Client: Which surface of the target, a Paenibacillus histone acetyltransferase, does this nanobody cover?

Target: MGDPLIGWAAARTNDVVFVYEQGGQVVGYIHGSPYELLFSGSLVNVLGFVVKKSRRNQGIGGKLIGHLEQWGQEHGFSGIKLLSHPSRTAAHRFYERRGYRFTKDQKNFIKNWQE

Starting nanobody: EVQLVESGGGVVQPGGSLRLSCAASGFTVEDSLMHWVRQAPGKGPEWVSSIVGIGDPTLYADSVKGRFTISRDNSKNTLYLQMNSLRPEDTALYYCARTSSDGVVLVRNRRYFQYSSQGTLVTVSS

Backbone model:
Amino acid sequence: MGDPLIGWAAARTNDVVFVYEQGGQVVGYIHGSPYELLFSGSLVNVLGFVVKKSRRNQGIGGKLIGHLEQWGQEHGFSGIKLLSHPSRTAAHRFYERRGYRFTKDQKNFIKNWQE
Amino acid sequence: EVQLVESGGGVVQPGGSLRLSCAASGFTVEDSLMHWVRQAPGKGPEWVSSIVGIGDPTLYADSVKGRFTISRDNSKNTLYLQMNSLRPEDTALYYCARTSSDGVVLVRNRRYFQYSSQGTLVTVSS
């Protein structure tokens, strides 16, 4: 058994994607990625979460995030982390109803190597 | 009825490139979960890449990240795999696949491929 941190990364380094299919079509998806932390419980970071506008309010979002929650629990993660644009108030209510807690606003910075 | 027909395989030197195509009929690729899968001689199937349909998120096996690109052309109802910087270990029969079931589906669950193509051989050798 290697270093505990290295062991954690090796055991669960892959992203997970669930889709919701209706009639052979994908009408929603959720994308989770391991967010490994050195000094606290690691989280599943939601990198994408979409339900087609015409199919919203049919419980699809709840089924998708519920499966991601179960997956995270089964793989030893301590919870889910997500970011949501401040203007998406309906999404914020959805998360709050499911027990998610708003913590903070953050500035987002990116540096790309490929330029 | 659902059909998937792939093409574009061949023999290439290490470091070379190939583009695989997968023409679909009986359904539209635009909103479908589609996959590329490969099977090297004497080995079991290996998932290579998926494209989700909504928002076009793409996923790749670690062994091909940065070298392969999955894409689609909805006007031609065709899925593509651009393979660059090919290595001898990429030698395999490549096929495209589609899963279809109602409800929540884990994208990398290859045990439930309902429709797949016959395959196109890619050989990478000097």

Consultant: It covers the target's strands around V17 to E21 and Q25 to Y29, and reaches a helix at K63, L64 and H67. Numbering is sequential along each chain, not by an antibody scheme. Every structure and outcome here is a computed view of the interface, not a laboratory measurement.

Client: Binder L33 grazes target V19, E21 and V26. True or false: L to F at position 33 would cost some binding.

Consultant: True, a large loss is predicted. No reliable binding pose emerges, perhaps because the rigid ring needs more room than leucine.

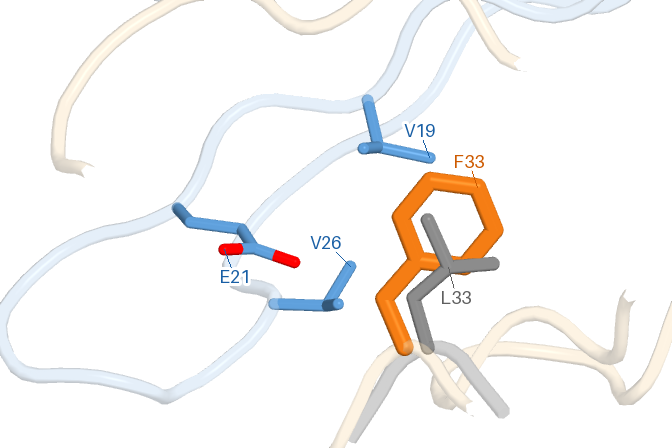
L to F at position 33, with the old side chain gray, the new one orange, and target V19, E21 and V26 blue. Only one of the repeated predictions is pictured each time, with dashes for its possible hydrogen bonds; only those that persist from model to model count as bonds in the text.

Client: Binder D31 contacts target Q25, V26 and K52, P57 rests on target Y29, and D102 hydrogen-bonds to target G23. How's binding affected by D to S at position 31, P to A at 57 and D to T at 102?

Consultant: Negatively, the prediction says. The pose is uncertain, and the three substitutions cannot be judged separately.

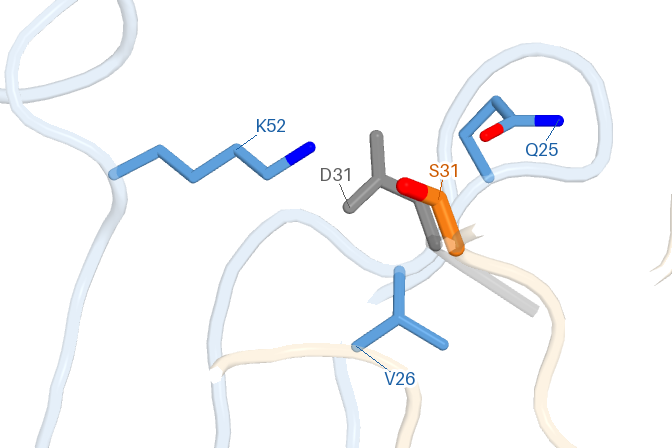
D to S at position 31, with target Q25, V26 and K52.

Client: Binder D31 forms a salt bridge with target K52, L59 touches target V17, and S101's backbone bonds to target E21. Do D to T at position 31, L to I at 59 and S to N at 101 compromise binding relative to the running best?

Consultant: No, predicted binding roughly matches it. The salt bridge goes while their other contacts persist, suggesting that this charge pair is dispensable. The starting design remains the running best.

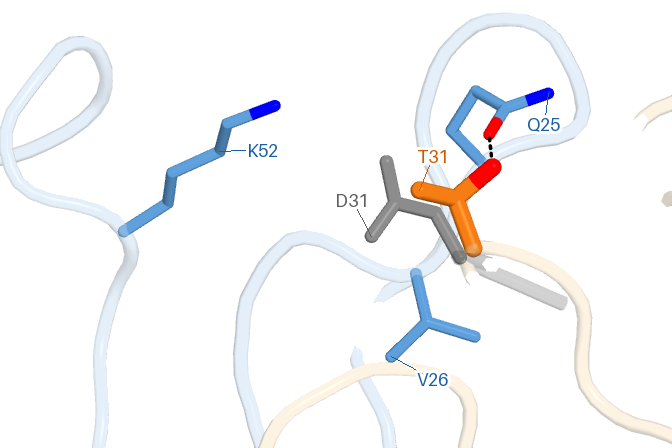
D to T at position 31, with target Q25, V26 and K52.

Client: Binder V104 nestles among target F18, Y20, K63, L64 and H67. What's V to L at position 104 likely to do to binding?

Consultant: Likely diminish it greatly, with no dependable pose predicted. This pocket between strand and helix seems to fit compact, beta-branched valine too closely to accept an extra carbon.

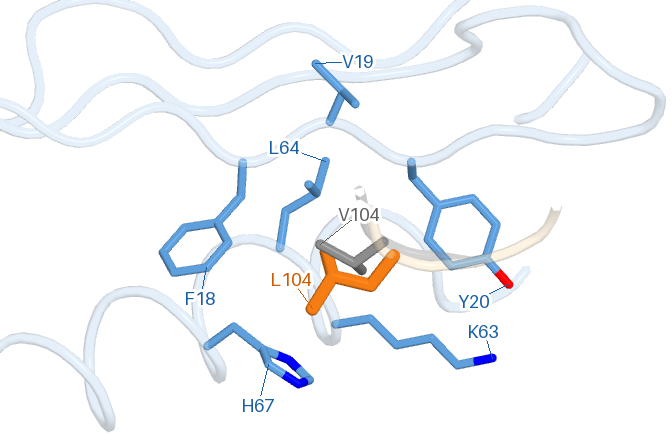
V to L at position 104, with target F18, Y20, K63, L64 and H67.

Client: Binder R108 brushes target N14 and D15. True or false: R to L at position 108 would boost affinity.

Consultant: False; predicted affinity goes down. Leucine only skims target T13 and D15. Binder W47 gains contact with target A11, but binder R98 loses its hydrogen bond to target G24. Arginine's charge may be useful near the acidic D15.

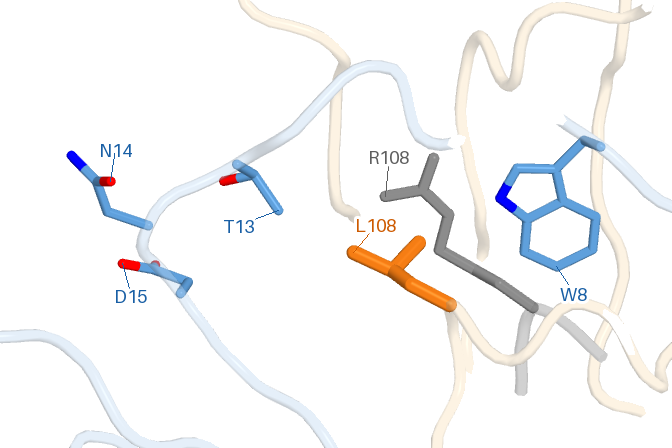
R to L at position 108, with target W8, T13, N14 and D15.

Client: Binder I54 lies against target V26, G28, Y29, V50 and K52, while P57 meets target Y29 and S101 bonds to target E21. Is the variant with I to L at position 54, P to L at 57 and S to H at 101 predicted to be the better binder?

Consultant: Yes, predicted far better, and it becomes the running best. L54 trades target V26 for V27, L57 spans target V17, Y29 and H31, and H101 keeps the backbone bond. Binder L33 settles onto target V19, though R98 loses its bond to target G24. Broader hydrophobic coverage plausibly helps, but no single substitution can take the credit.

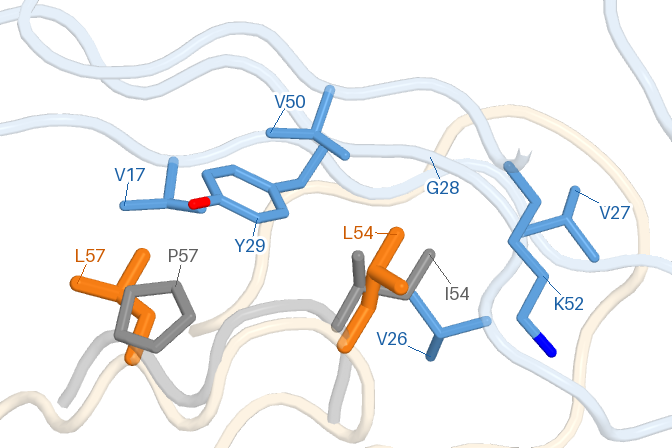
I to L at position 54 and P to L at 57, with target V17, V26 to Y29, V50 and K52.

Client: With binder L33 now against target V19, true or false: L to D at position 33 would cost binding.

Consultant: True, predicted binding falls sharply, leaving no trustworthy pose. Burying a charge against valine is probably costly. Given the phenylalanine result, both size and hydrophobicity seem to matter.

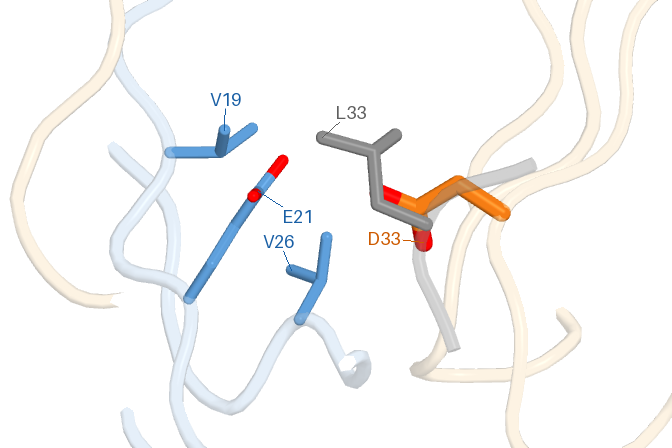
L to D at position 33, with target V19, E21 and V26.

Client: Binder D102 hydrogen-bonds to the backbone of target G23. How's binding affected by D to Y at position 102?

Consultant: Very negatively, as modelled. Tyrosine leans on target Q22 and the hydrogen bond disappears. This turn of the target may prefer a short acceptor to a bulky ring.

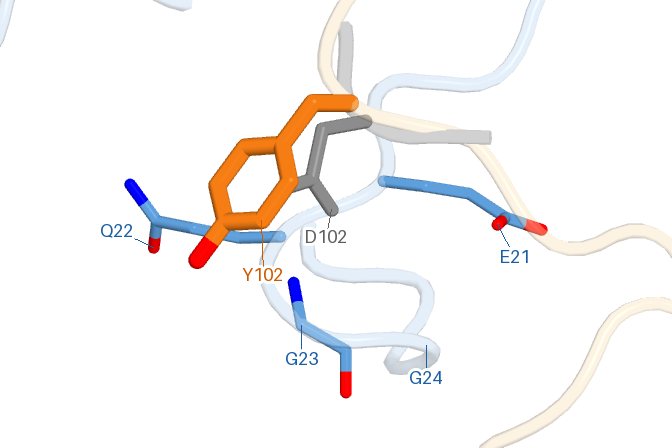
D to Y at position 102, with target E21 to G24.

Client: Binder L54 covers the patch around target Y29, G103 pairs backbones with target E21, and V104 fills the pocket by target F18. Do L to V at position 54, G to I at 103 and V to M at 104 compromise binding?

Consultant: Yes, severely in the prediction, and the pose is unresolved. Methionine might crowd the pocket, as leucine seemed to, but either other substitution could be responsible.

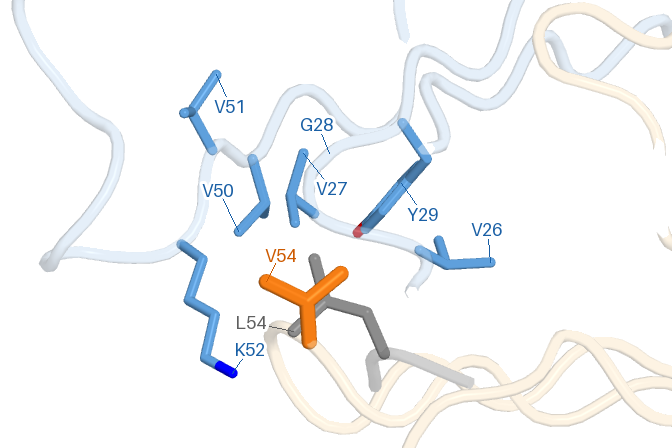
L to V at position 54, with target V26 to Y29 and V50 to K52.

Client: Binder D31 contacts target Q25 and V26, with L54 and G103 placed as before. What are D to N at position 31, L to V at 54 and G to E at 103 likely to do?

Consultant: Likely diminish binding greatly; again no convincing pose is predicted. Both this variant and the previous one shorten residue 54 and give 103 a side chain. Lost packing or disturbed backbone pairing could explain them, though neither is isolated.

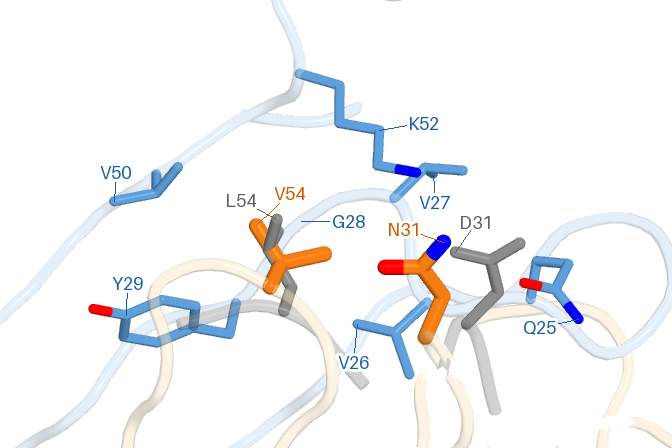
L to V at position 54 and D to N at 31, with target Q25 to Y29, V50 and K52.

Client: Binder L54 sits on that same patch, S100 lightly touches target E21, and H101 bonds to it. True or false: L to I at position 54, S to R at 100 and H to S at 101 would boost affinity.

Consultant: False; computed affinity drops steeply. I54 still covers the patch, S101 keeps the bond, and R100 skims target E21 and G24. Binder V105 gains packing on target V19 and E21, while L33 loses its hold on V19. The cause could be the arginine or either reversion.

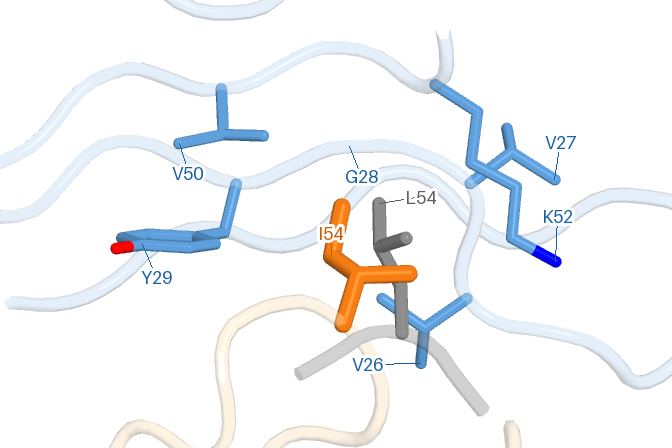
L to I at position 54, with target V26 to Y29, V50 and K52.

Client: Binder T99 only just reaches target E21. Is the variant with T to R at position 99 predicted to bind better?

Consultant: No, predicted far worse. Arginine makes no salt bridge with that glutamate, and binder L33 loses its packing on target V19. The long side chain may disturb its neighbors.

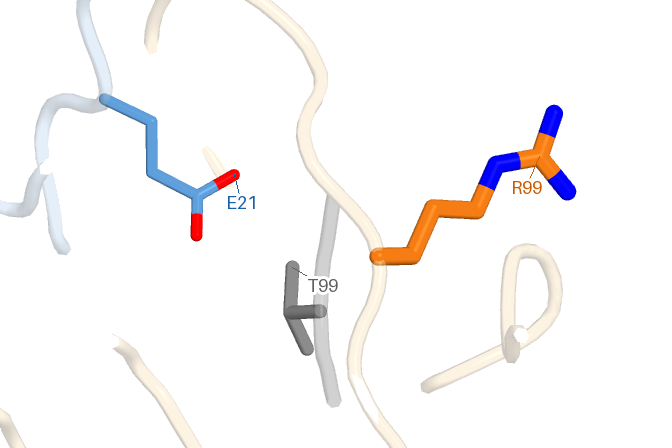
T to R at position 99, with target E21.

Client: Binder N109 has no lasting contact with the target. True or false: N to D at position 109 would cost binding.

Consultant: False; it gains predicted binding and becomes the running best. D109 makes no stable contact either, but binder P45 now pairs backbones with target A9, and W47 lies against target A11 and T13. The effect appears indirect, and the contacts do not reveal how it arises.

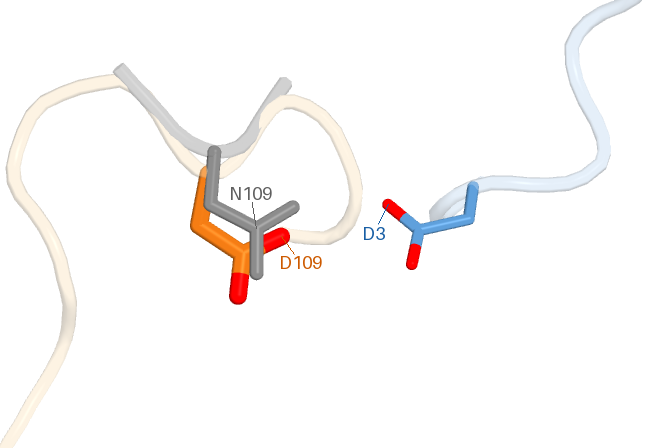
N to D at position 109, with the old binder overlaid on the new pose and target D3 shown.

Client: Binder L106 rests on target F18 and F113 on target W8, while R111 has no consistent partner. How's binding affected by L to F at position 106, R to I at 111 and F to V at 113?

Consultant: Negatively, by a large predicted margin. F106 touches target V16 and F18, I111 remains unengaged, and V113 only grazes target G2 and D3. Binder R98 and Y112 gain contacts, but L33 loses target V19 and P45 loses target W8 and A9. Weaker packing around that tryptophan is one plausible cause.

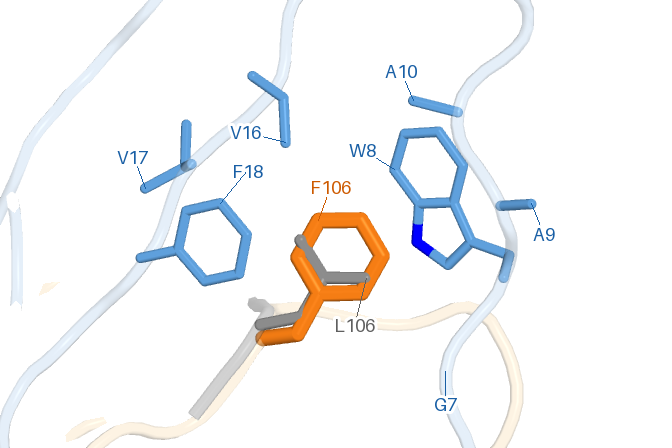
L to F at position 106, with target G7 to A10 and V16 to F18.

Client: Binder R98 now merely brushes target G24. Does R to N at position 98 compromise binding relative to the running best?

Consultant: Yes, it is predicted to. N98 has no regular target contact. Binder Y115 leaves target W8, R108 swaps its bond to target A11 for one to W8, and binder E46 and W47 gain packing. Arginine may help position the binder's loop.

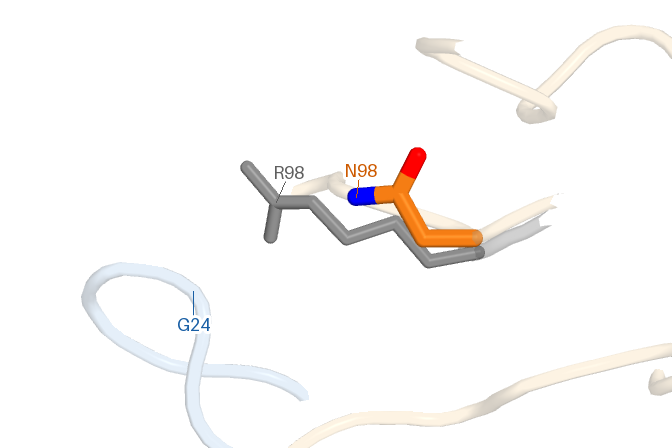
R to N at position 98, with target G24.

Client: Which design is best overall?

Consultant: The one carrying I to L at position 54, P to L at 57, S to H at 101 and N to D at 109. It is predicted to bind far better than the start, with a confidently modelled interface.

Final nanobody: EVQLVESGGGVVQPGGSLRLSCAASGFTVEDSLMHWVRQAPGKGPEWVSSIVGLGDLTLYADSVKGRFTISRDNSKNTLYLQMNSLRPEDTALYYCARTSHDGVVLVRDRRYFQYSSQGTLVTVSS

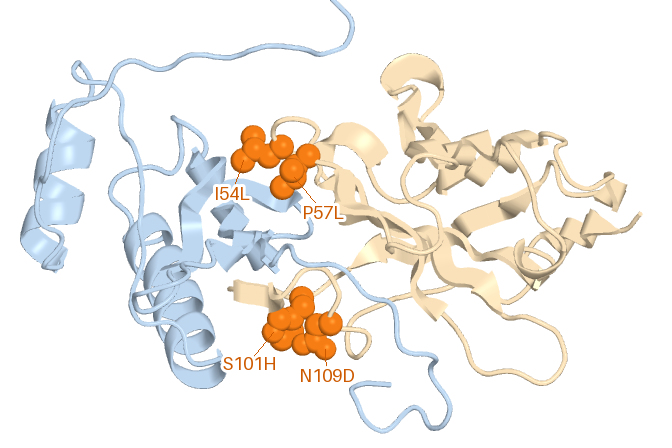
The final complex, with the target pale blue, the binder pale orange and the substituted side chains as orange spheres.

Client: What does this target want from a binder?

Consultant: The predictions favor backbone pairing of binder G103, V105 and V107 with target E21, V19 and V17, supported by aspartate at 102 and compact valine at 104. They favor leucine at binder 33, and leucines at 54 and 57 around target Y29 in combination with histidine at 101. They also favor aspartate at 109 and arginine at 98 and 108, with binder P45, F113 and Y115 gathered on target W8. They argue against extra bulk at 33, 99, 102 or 104, against negative charge at 33 and, less certainly, against shortening 54 or replacing glycine at 103.